The target was the GmrSD restriction endonucleases N-terminal domain-containing protein.

Target sequence: MTNETPKRLMPPRLNLGRSYATTMMGPISRYKEYLAGRSFSKNLFGYREVMGFFLPPWQRGSVWTEKQKIAFVESAWKGVNLGTYSYNTAEIGSPYDNLLIDGQQRMTALQDYVEDKFPVFGYRYSEVTIVDRRMFEMMTTFASYETETEDETYLREYYNMLNFGGTAHKEDERA

Starting minibinder sequence: SFREELEELMVLIFSGDYDDEEMKKIDERLQKIRQKAASLGDDEARLRFQVNVLYNYYQYVKRSR

Backbone model:
Amino acid sequence: MTNETPKRLMPPRLNLGRSYATTMMGPISRYKEYLAGRSFSKNLFGYREVMGFFLPPWQRGSVWTEKQKIAFVESAWKGVNLGTYSYNTAEIGSPYDNLLIDGQQRMTALQDYVEDKFPVFGYRYSEVTIVDRRMFEMMTTFASYETETEDETYLREYYNMLNFGGTAHKEDERA
Amino acid sequence: SFREELEELMVLIFSGDYDDEEMKKIDERLQKIRQKAASLGDDEARLRFQVNVLYNYYQYVKRSR
Repeated sequence: MTNETPKRLMPPRLNLGRSYATTMMGPISRYKEYLAGRSFSKNLFGYREVMGFFLPPWQRGSVWTEKQKIAFVESAWKGVNLGTYSYNTAEIGSPYDNLLIDGQQRMTALQDYVEDKFPVFGYRYSEVTIVDRRMFEMMTTFASYETETEDETYLREYYNMLNFGGTAHKEDERA
Repeated sequence: SFREELEELMVLIFSGDYDDEEMKKIDERLQKIRQKAASLGDDEARLRFQVNVLYNYYQYVKRSR
């Protein structure tokens, strides 16, 4: 064993994958294609689903109230920075393909809204004008990161870091 | 202002409610706003992105007429 202090004391940085500067058109179009059966991703393991992504069992359930979901969609209409969401791609049929790693609550809010489950600013998604809908879908930024791994230990660490900050006193919430 | 012109063009183009004479005016307005967008700094990259999205959409629908 060497007595020398290592050059690096801090852990390695996470690999966040590719970044995409996309709009709401991205997840909404993808969801429509998924519902139409035109997605390559298959839910072979009975995972919960949101916006056509899969949620593995170690991820927590939806916890936002309707009021919180409405507030998120209000922010989207106003053009407020929505942050990013993160997902993982792997081989078709892999248990790690098409996993939503971060953004479950925001994606659940979006899914409920595009399914007309609540109004925002007085109108349900189906009730807005074509101008409004095109502006929402094409101009509302909701950027993402895409990882490509089958390393479950890495994916659980990534999920925990993004969602909880990795604290031991919340072990029942960790993946 | 740049933001006001972009907003007006978004509403007009996304409505699809314009004739051939209005399209010529839209062509001119889009060309001007694209030139202004090219000079925007990196801190205004969101506005440049929106102009590019609007331009590409307009070219697509114009080709479809």

Every structure and binding change here was predicted by computer, not measured.

The first mutant, F14I+V53E, scored far below the starting design, its parent. On the binder's first helix, Phe14 had nestled among the target's Val131, Arg134, Met135, Met138 and Met139, while Val53 on the third helix met Met138 and Met139. The mutant could not be placed reliably. Losing the aromatic ring, putting a charge beside greasy methionines, or both could have been responsible.

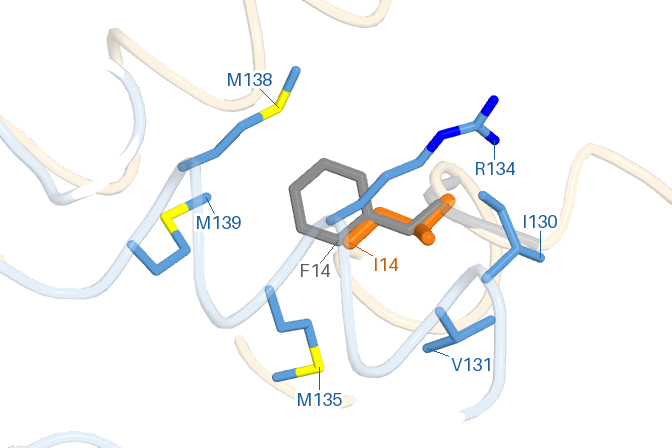
F14I overlaid on the parent's pose, with the old side chain gray, the new one orange and target residues, including Arg134, Met135 and Met138, blue. Here and below, any dashes link polar atoms that lie close in one sampled model; the text counts only contacts that most of the models share.

V11A+F14L+F49S was predicted to weaken binding sharply. All three swaps shrank binder side chains that touched the target: Val11 at Val131, Phe14 in the methionine-rich patch and Phe49 at Thr23. No convincing pose emerged, perhaps because too much nonpolar surface disappeared at once.

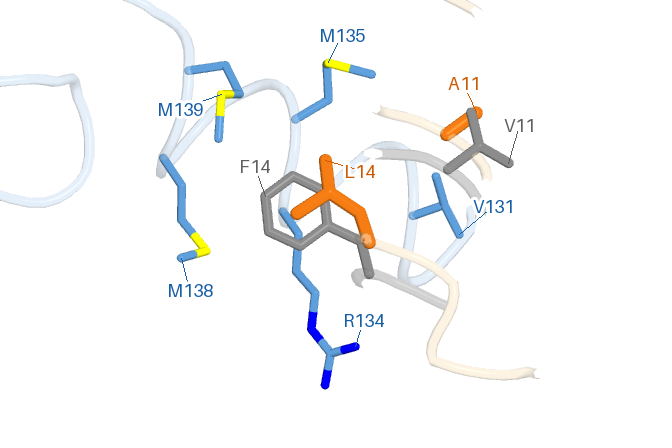
F14L and V11A beside target Val131, Arg134, Met135, Met138 and Met139.

With E7W+F14V+Y57M, the modelled interface deteriorated badly. The binder's Glu7 had only grazed target Met135, but Tyr57 had hydrogen-bonded to target Arg134 and leaned against Met138. The mutant gave up the rings at both 14 and 57, a plausible cost, though its placement was too uncertain to reveal new contacts.

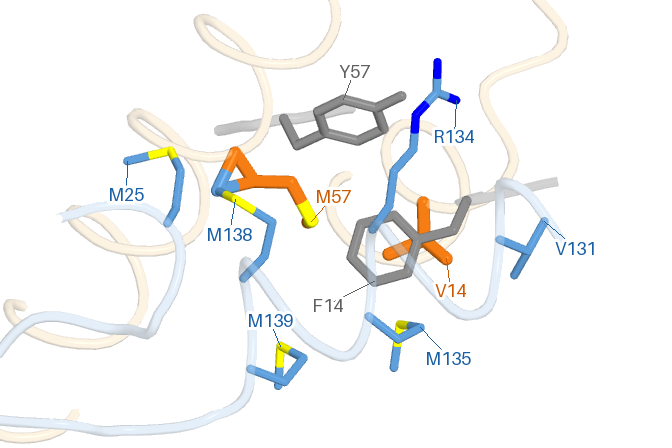
F14V and Y57M near target residues including Arg134, Met135 and Met138.

Predicted affinity increased with E7D+N56D+Y60S, which became the parent. The binder's Asp7 brushed target Met135 just as Glu7 had, and positions 56 and 60 made no lasting contact before or after. The contacts did not explain the gain.

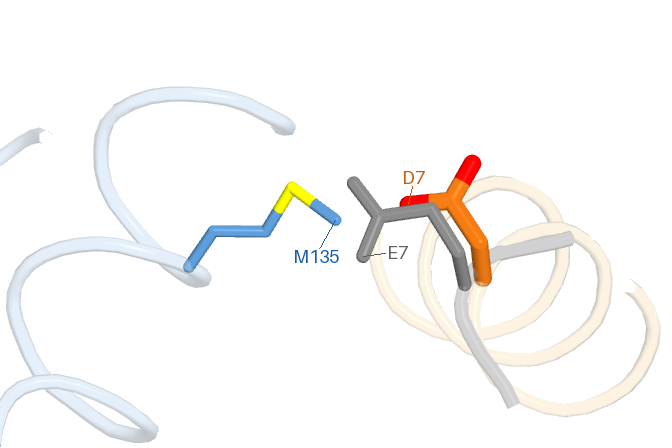
E7D next to target Met135.

V53I scored about level with the parent and was not kept. Like valine, isoleucine is branched and nonpolar, and it rested against the same target residues, Met138 and Met139. The site apparently had room for an extra carbon without rewarding it.

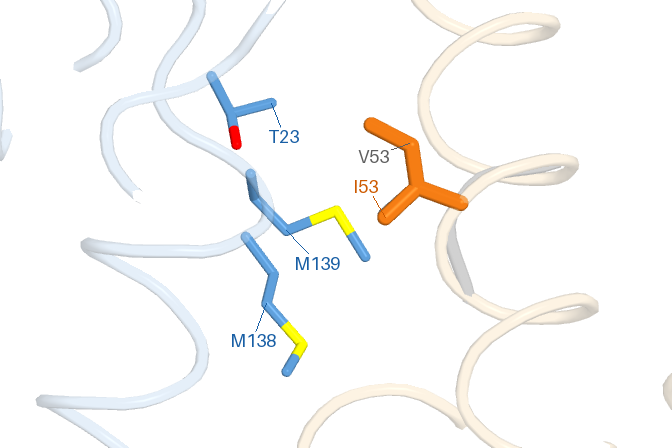
V53I with target Thr23, Met138 and Met139.

For V53W, the predicted effect was strongly negative. Valine had fitted against target Met138 and Met139, whereas tryptophan left the binder with no dependable pose. Its double ring was probably too bulky for a spot that had tolerated isoleucine.

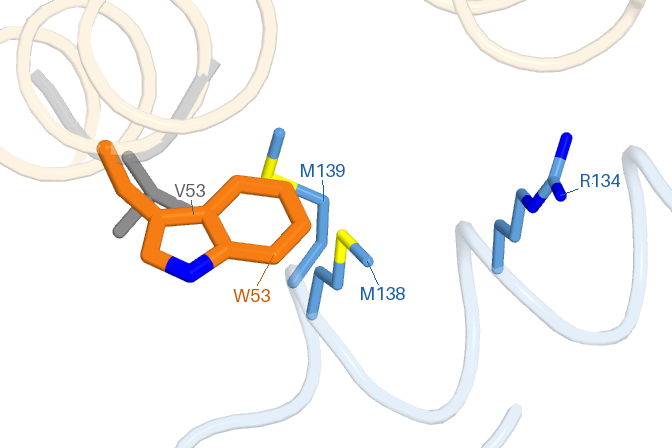
V53W overlaid on the parent's pose, near target Arg134, Met138 and Met139.

V11I+S15D+V53I left predicted affinity essentially unchanged, so the parent stayed. The binder's Ile11 made less contact with target Val131 than valine had, while Asp15 settled against Val131, which serine had only skimmed. Those shifts may have offset each other. Ile53 again kept valine's partners.

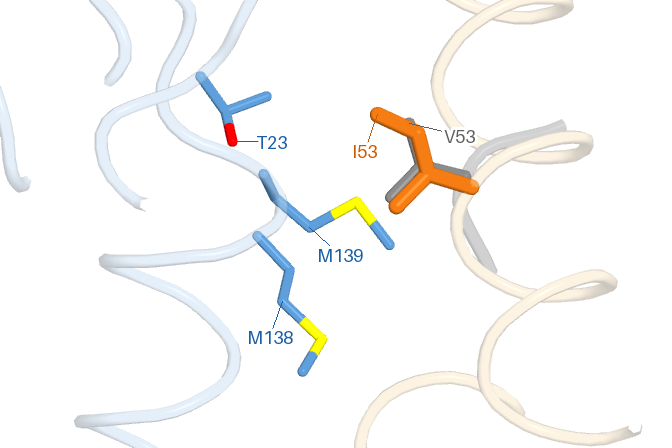
V53I alongside target Thr23, Met138 and Met139.

M10Q+V11I scored below the parent. The binder's Gln10 still lay against target Met135 and Met139, but offered them a polar amide in place of methionine's greasy thioether. Ile11 also mostly lost touch with target Val131. The amide was a plausible cause, though the two swaps were not separated.

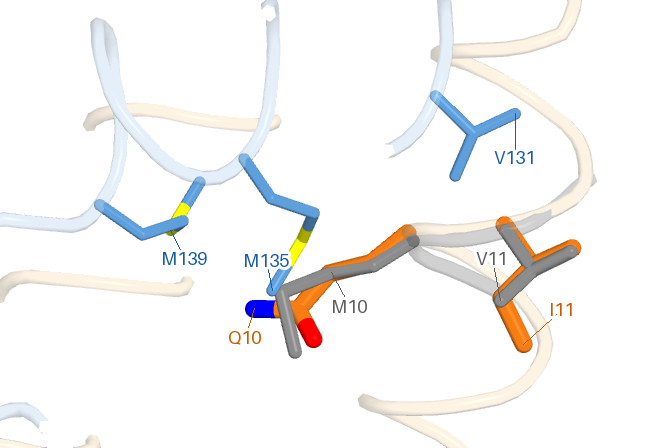
M10Q and V11I facing target Val131, Met135 and Met139.

Predicted affinity decreased with V53A. Alanine still reached target Met139 but lost Met138, and a contact gained between binder Arg46 and target Gly79 did not make up for it. Together with isoleucine and tryptophan, this suggested that position 53 suited a medium-sized nonpolar side chain.

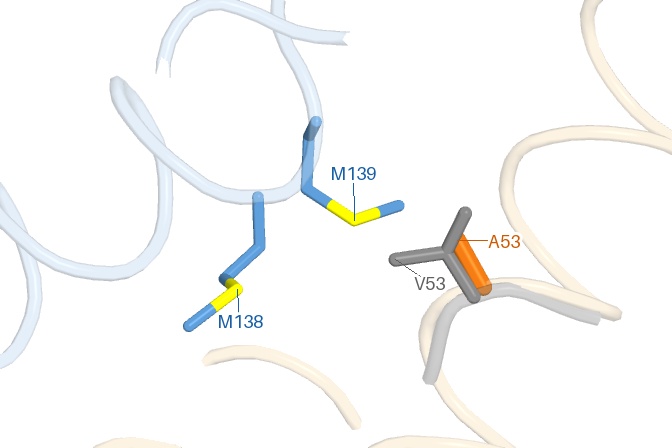
V53A beside target Met138 and Met139.

M10K+Y57T had a large negative predicted effect. Lysine brought a charge to where binder Met10 had touched target Met135 and Met139, and threonine was probably too short to replace Tyr57 against target Arg134 and Met138. With no trustworthy pose, both explanations remained guesses.

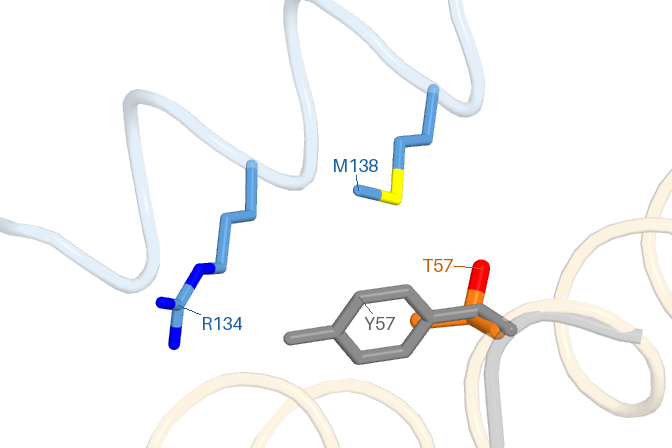
Y57T overlaid on the parent's pose, with target Arg134 and Met138.

The mutant F14L+V53I scored far below the parent. The binder's Leu14 kept the backbone hydrogen bond to target Arg134 and still touched Arg134 and Met135, but lost Val131, Met138 and Met139. Ile53 lost Met138 as well. Since V53I alone had been neutral, the damage most likely came from F14L: leucine seemed unable to span the patch as a broad, flat ring did.

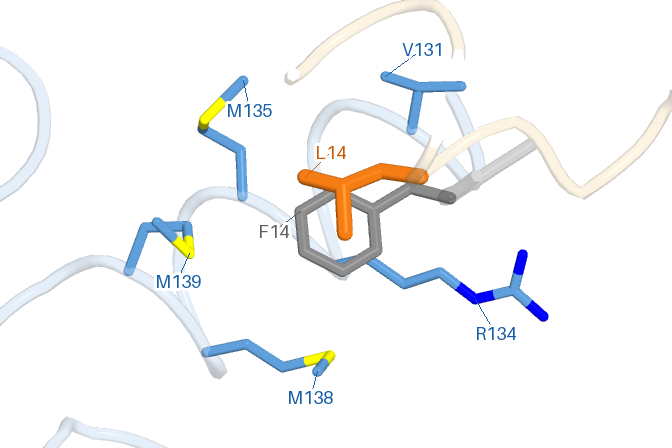
F14L among target Val131, Arg134, Met135, Met138 and Met139.

D7L+Q50W+Y57L was predicted to weaken binding greatly. In the parent, Asp7 had grazed target Met135, Gln50 had rested on Met139, and Tyr57 had engaged Arg134 and Met138. The mutant found no reliable placement. Crowding by tryptophan and loss of the ring at 57 were both possible reasons.

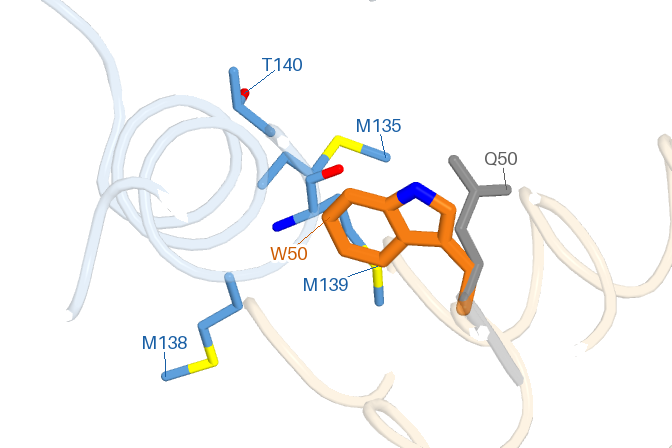
Q50W overlaid on the parent's pose, near target Met135, Met138, Met139 and Thr140.

The modelled interface improved with M10A, and this mutant became the parent. Small as it was, Ala10 still touched target Met135 and Met139. Its neighbours on the first helix gained contacts, Leu6 with Met139 and both Asp7 and Val11 with Met135, while the third helix's Gln50, Val53 and Leu54 let go of Met139. Trimming the long side chain seemed to let the first helix settle closer, an opportunity that glutamine and lysine would not have offered.

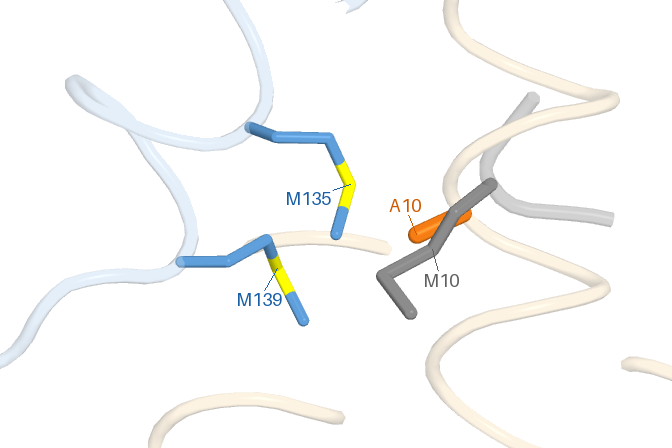
M10A facing target Met135 and Met139.

G16E+F49N was predicted to strengthen binding and was carried forward. In a binder loop, Gly16 had made no steady contact, whereas the negatively charged Glu16 formed a salt bridge with target Arg134. Phe49 had lain across target Ala21, Thr22 and Thr23; Asn49 kept only Ala21 but hydrogen-bonded to its backbone. Binder Gln50 also regained target Met139, and Tyr57 gained contact with Arg134. Either new polar interaction could have contributed.

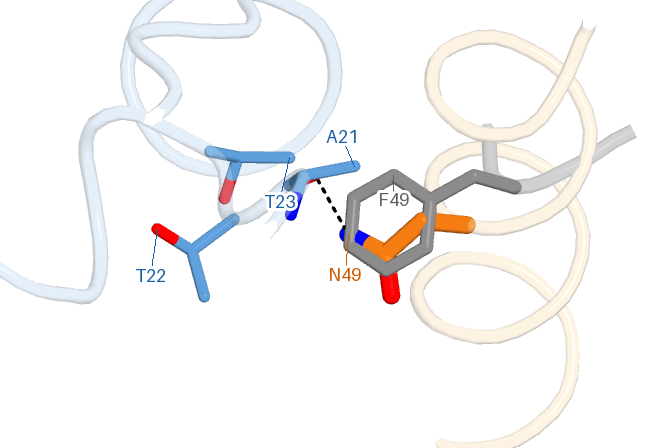
F49N beside target Ala21, Thr22 and Thr23.

R46E+Y57F scored above the parent and replaced it. The binder's Glu46 gave up arginine's hydrogen bond to target Asn81, stayed against Thr141 and added Ala21. Phe57 lost tyrosine's hydrogen bond to target Arg134, yet still lay against Arg134 and Met138. This suggested that the hydroxyl was dispensable, although neither swap could be credited alone.

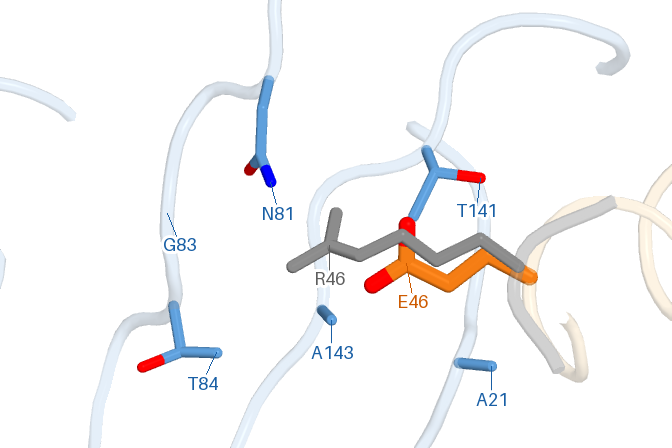
R46E with target residues including Ala21, Asn81 and Thr141.

The predicted effect of E46Q+N49F was roughly neutral, and the parent was retained. The binder's Gln46 touched target Ala21 and Thr141 as glutamate had, hinting that a negative charge was not essential there. Phe49 traded the hydrogen bond for wider contact across target Ala21, Thr22 and Thr23, so this loop appeared to accept either arrangement.

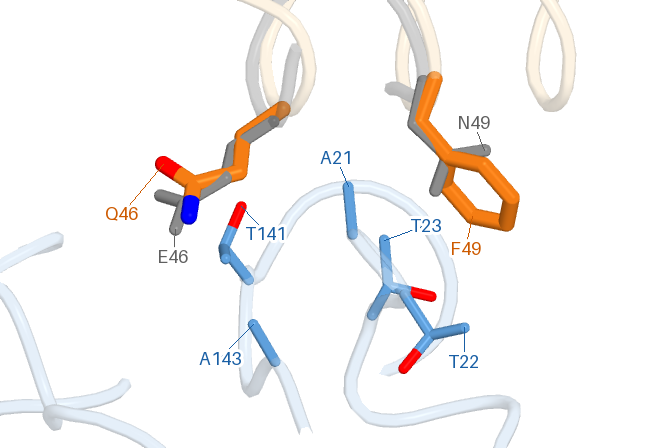
N49F and E46Q near target Ala21, Thr22, Thr23 and Thr141.

The best design overall carried E7D+M10A+G16E+R46E+F49N+N56D+Y57F+Y60S. It scored far above the start, and its interface was predicted with confidence.

Final sequence: SFREELDELAVLIFSEDYDDEEMKKIDERLQKIRQKAASLGDDEAELRNQVNVLYDFYQSVKRSR

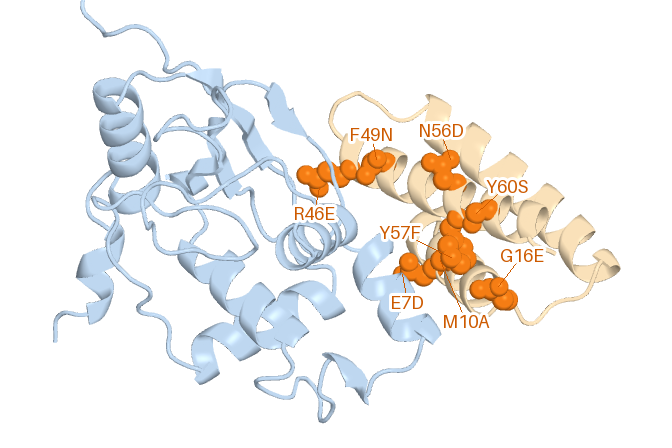
The whole final complex, with the target pale blue, the binder pale orange and side chains that differ from the start as orange spheres.

The predictions favored a binder that covered the target's nonpolar helical patch of Val131, Met135, Met138 and Met139 with side chains of the right size. Binder Phe14 appeared to be the centrepiece, since every mutant that replaced it scored far lower. Around it, they favored a small alanine at 10, valine or isoleucine at 53, and an aromatic ring at 57 against target Arg134 and Met138, with binder Leu6, Asp7 and Val11 filling out the contact.

At the edges, the favored design used polar side chains: Glu16 paired with target Arg134, Asn49 hydrogen-bonded to the backbone of Ala21, and Gln50 did so to Thr141 and the backbone of Met139. Positions 46 and 49 looked fairly tolerant. The predictions argued against aliphatic replacements for Phe14 and against very small or very bulky residues at 53. Less certainly, because those swaps came in combination, they also disfavored losing the ring at 57 and pointing polar or charged side chains at the methionines from positions 10 and 53.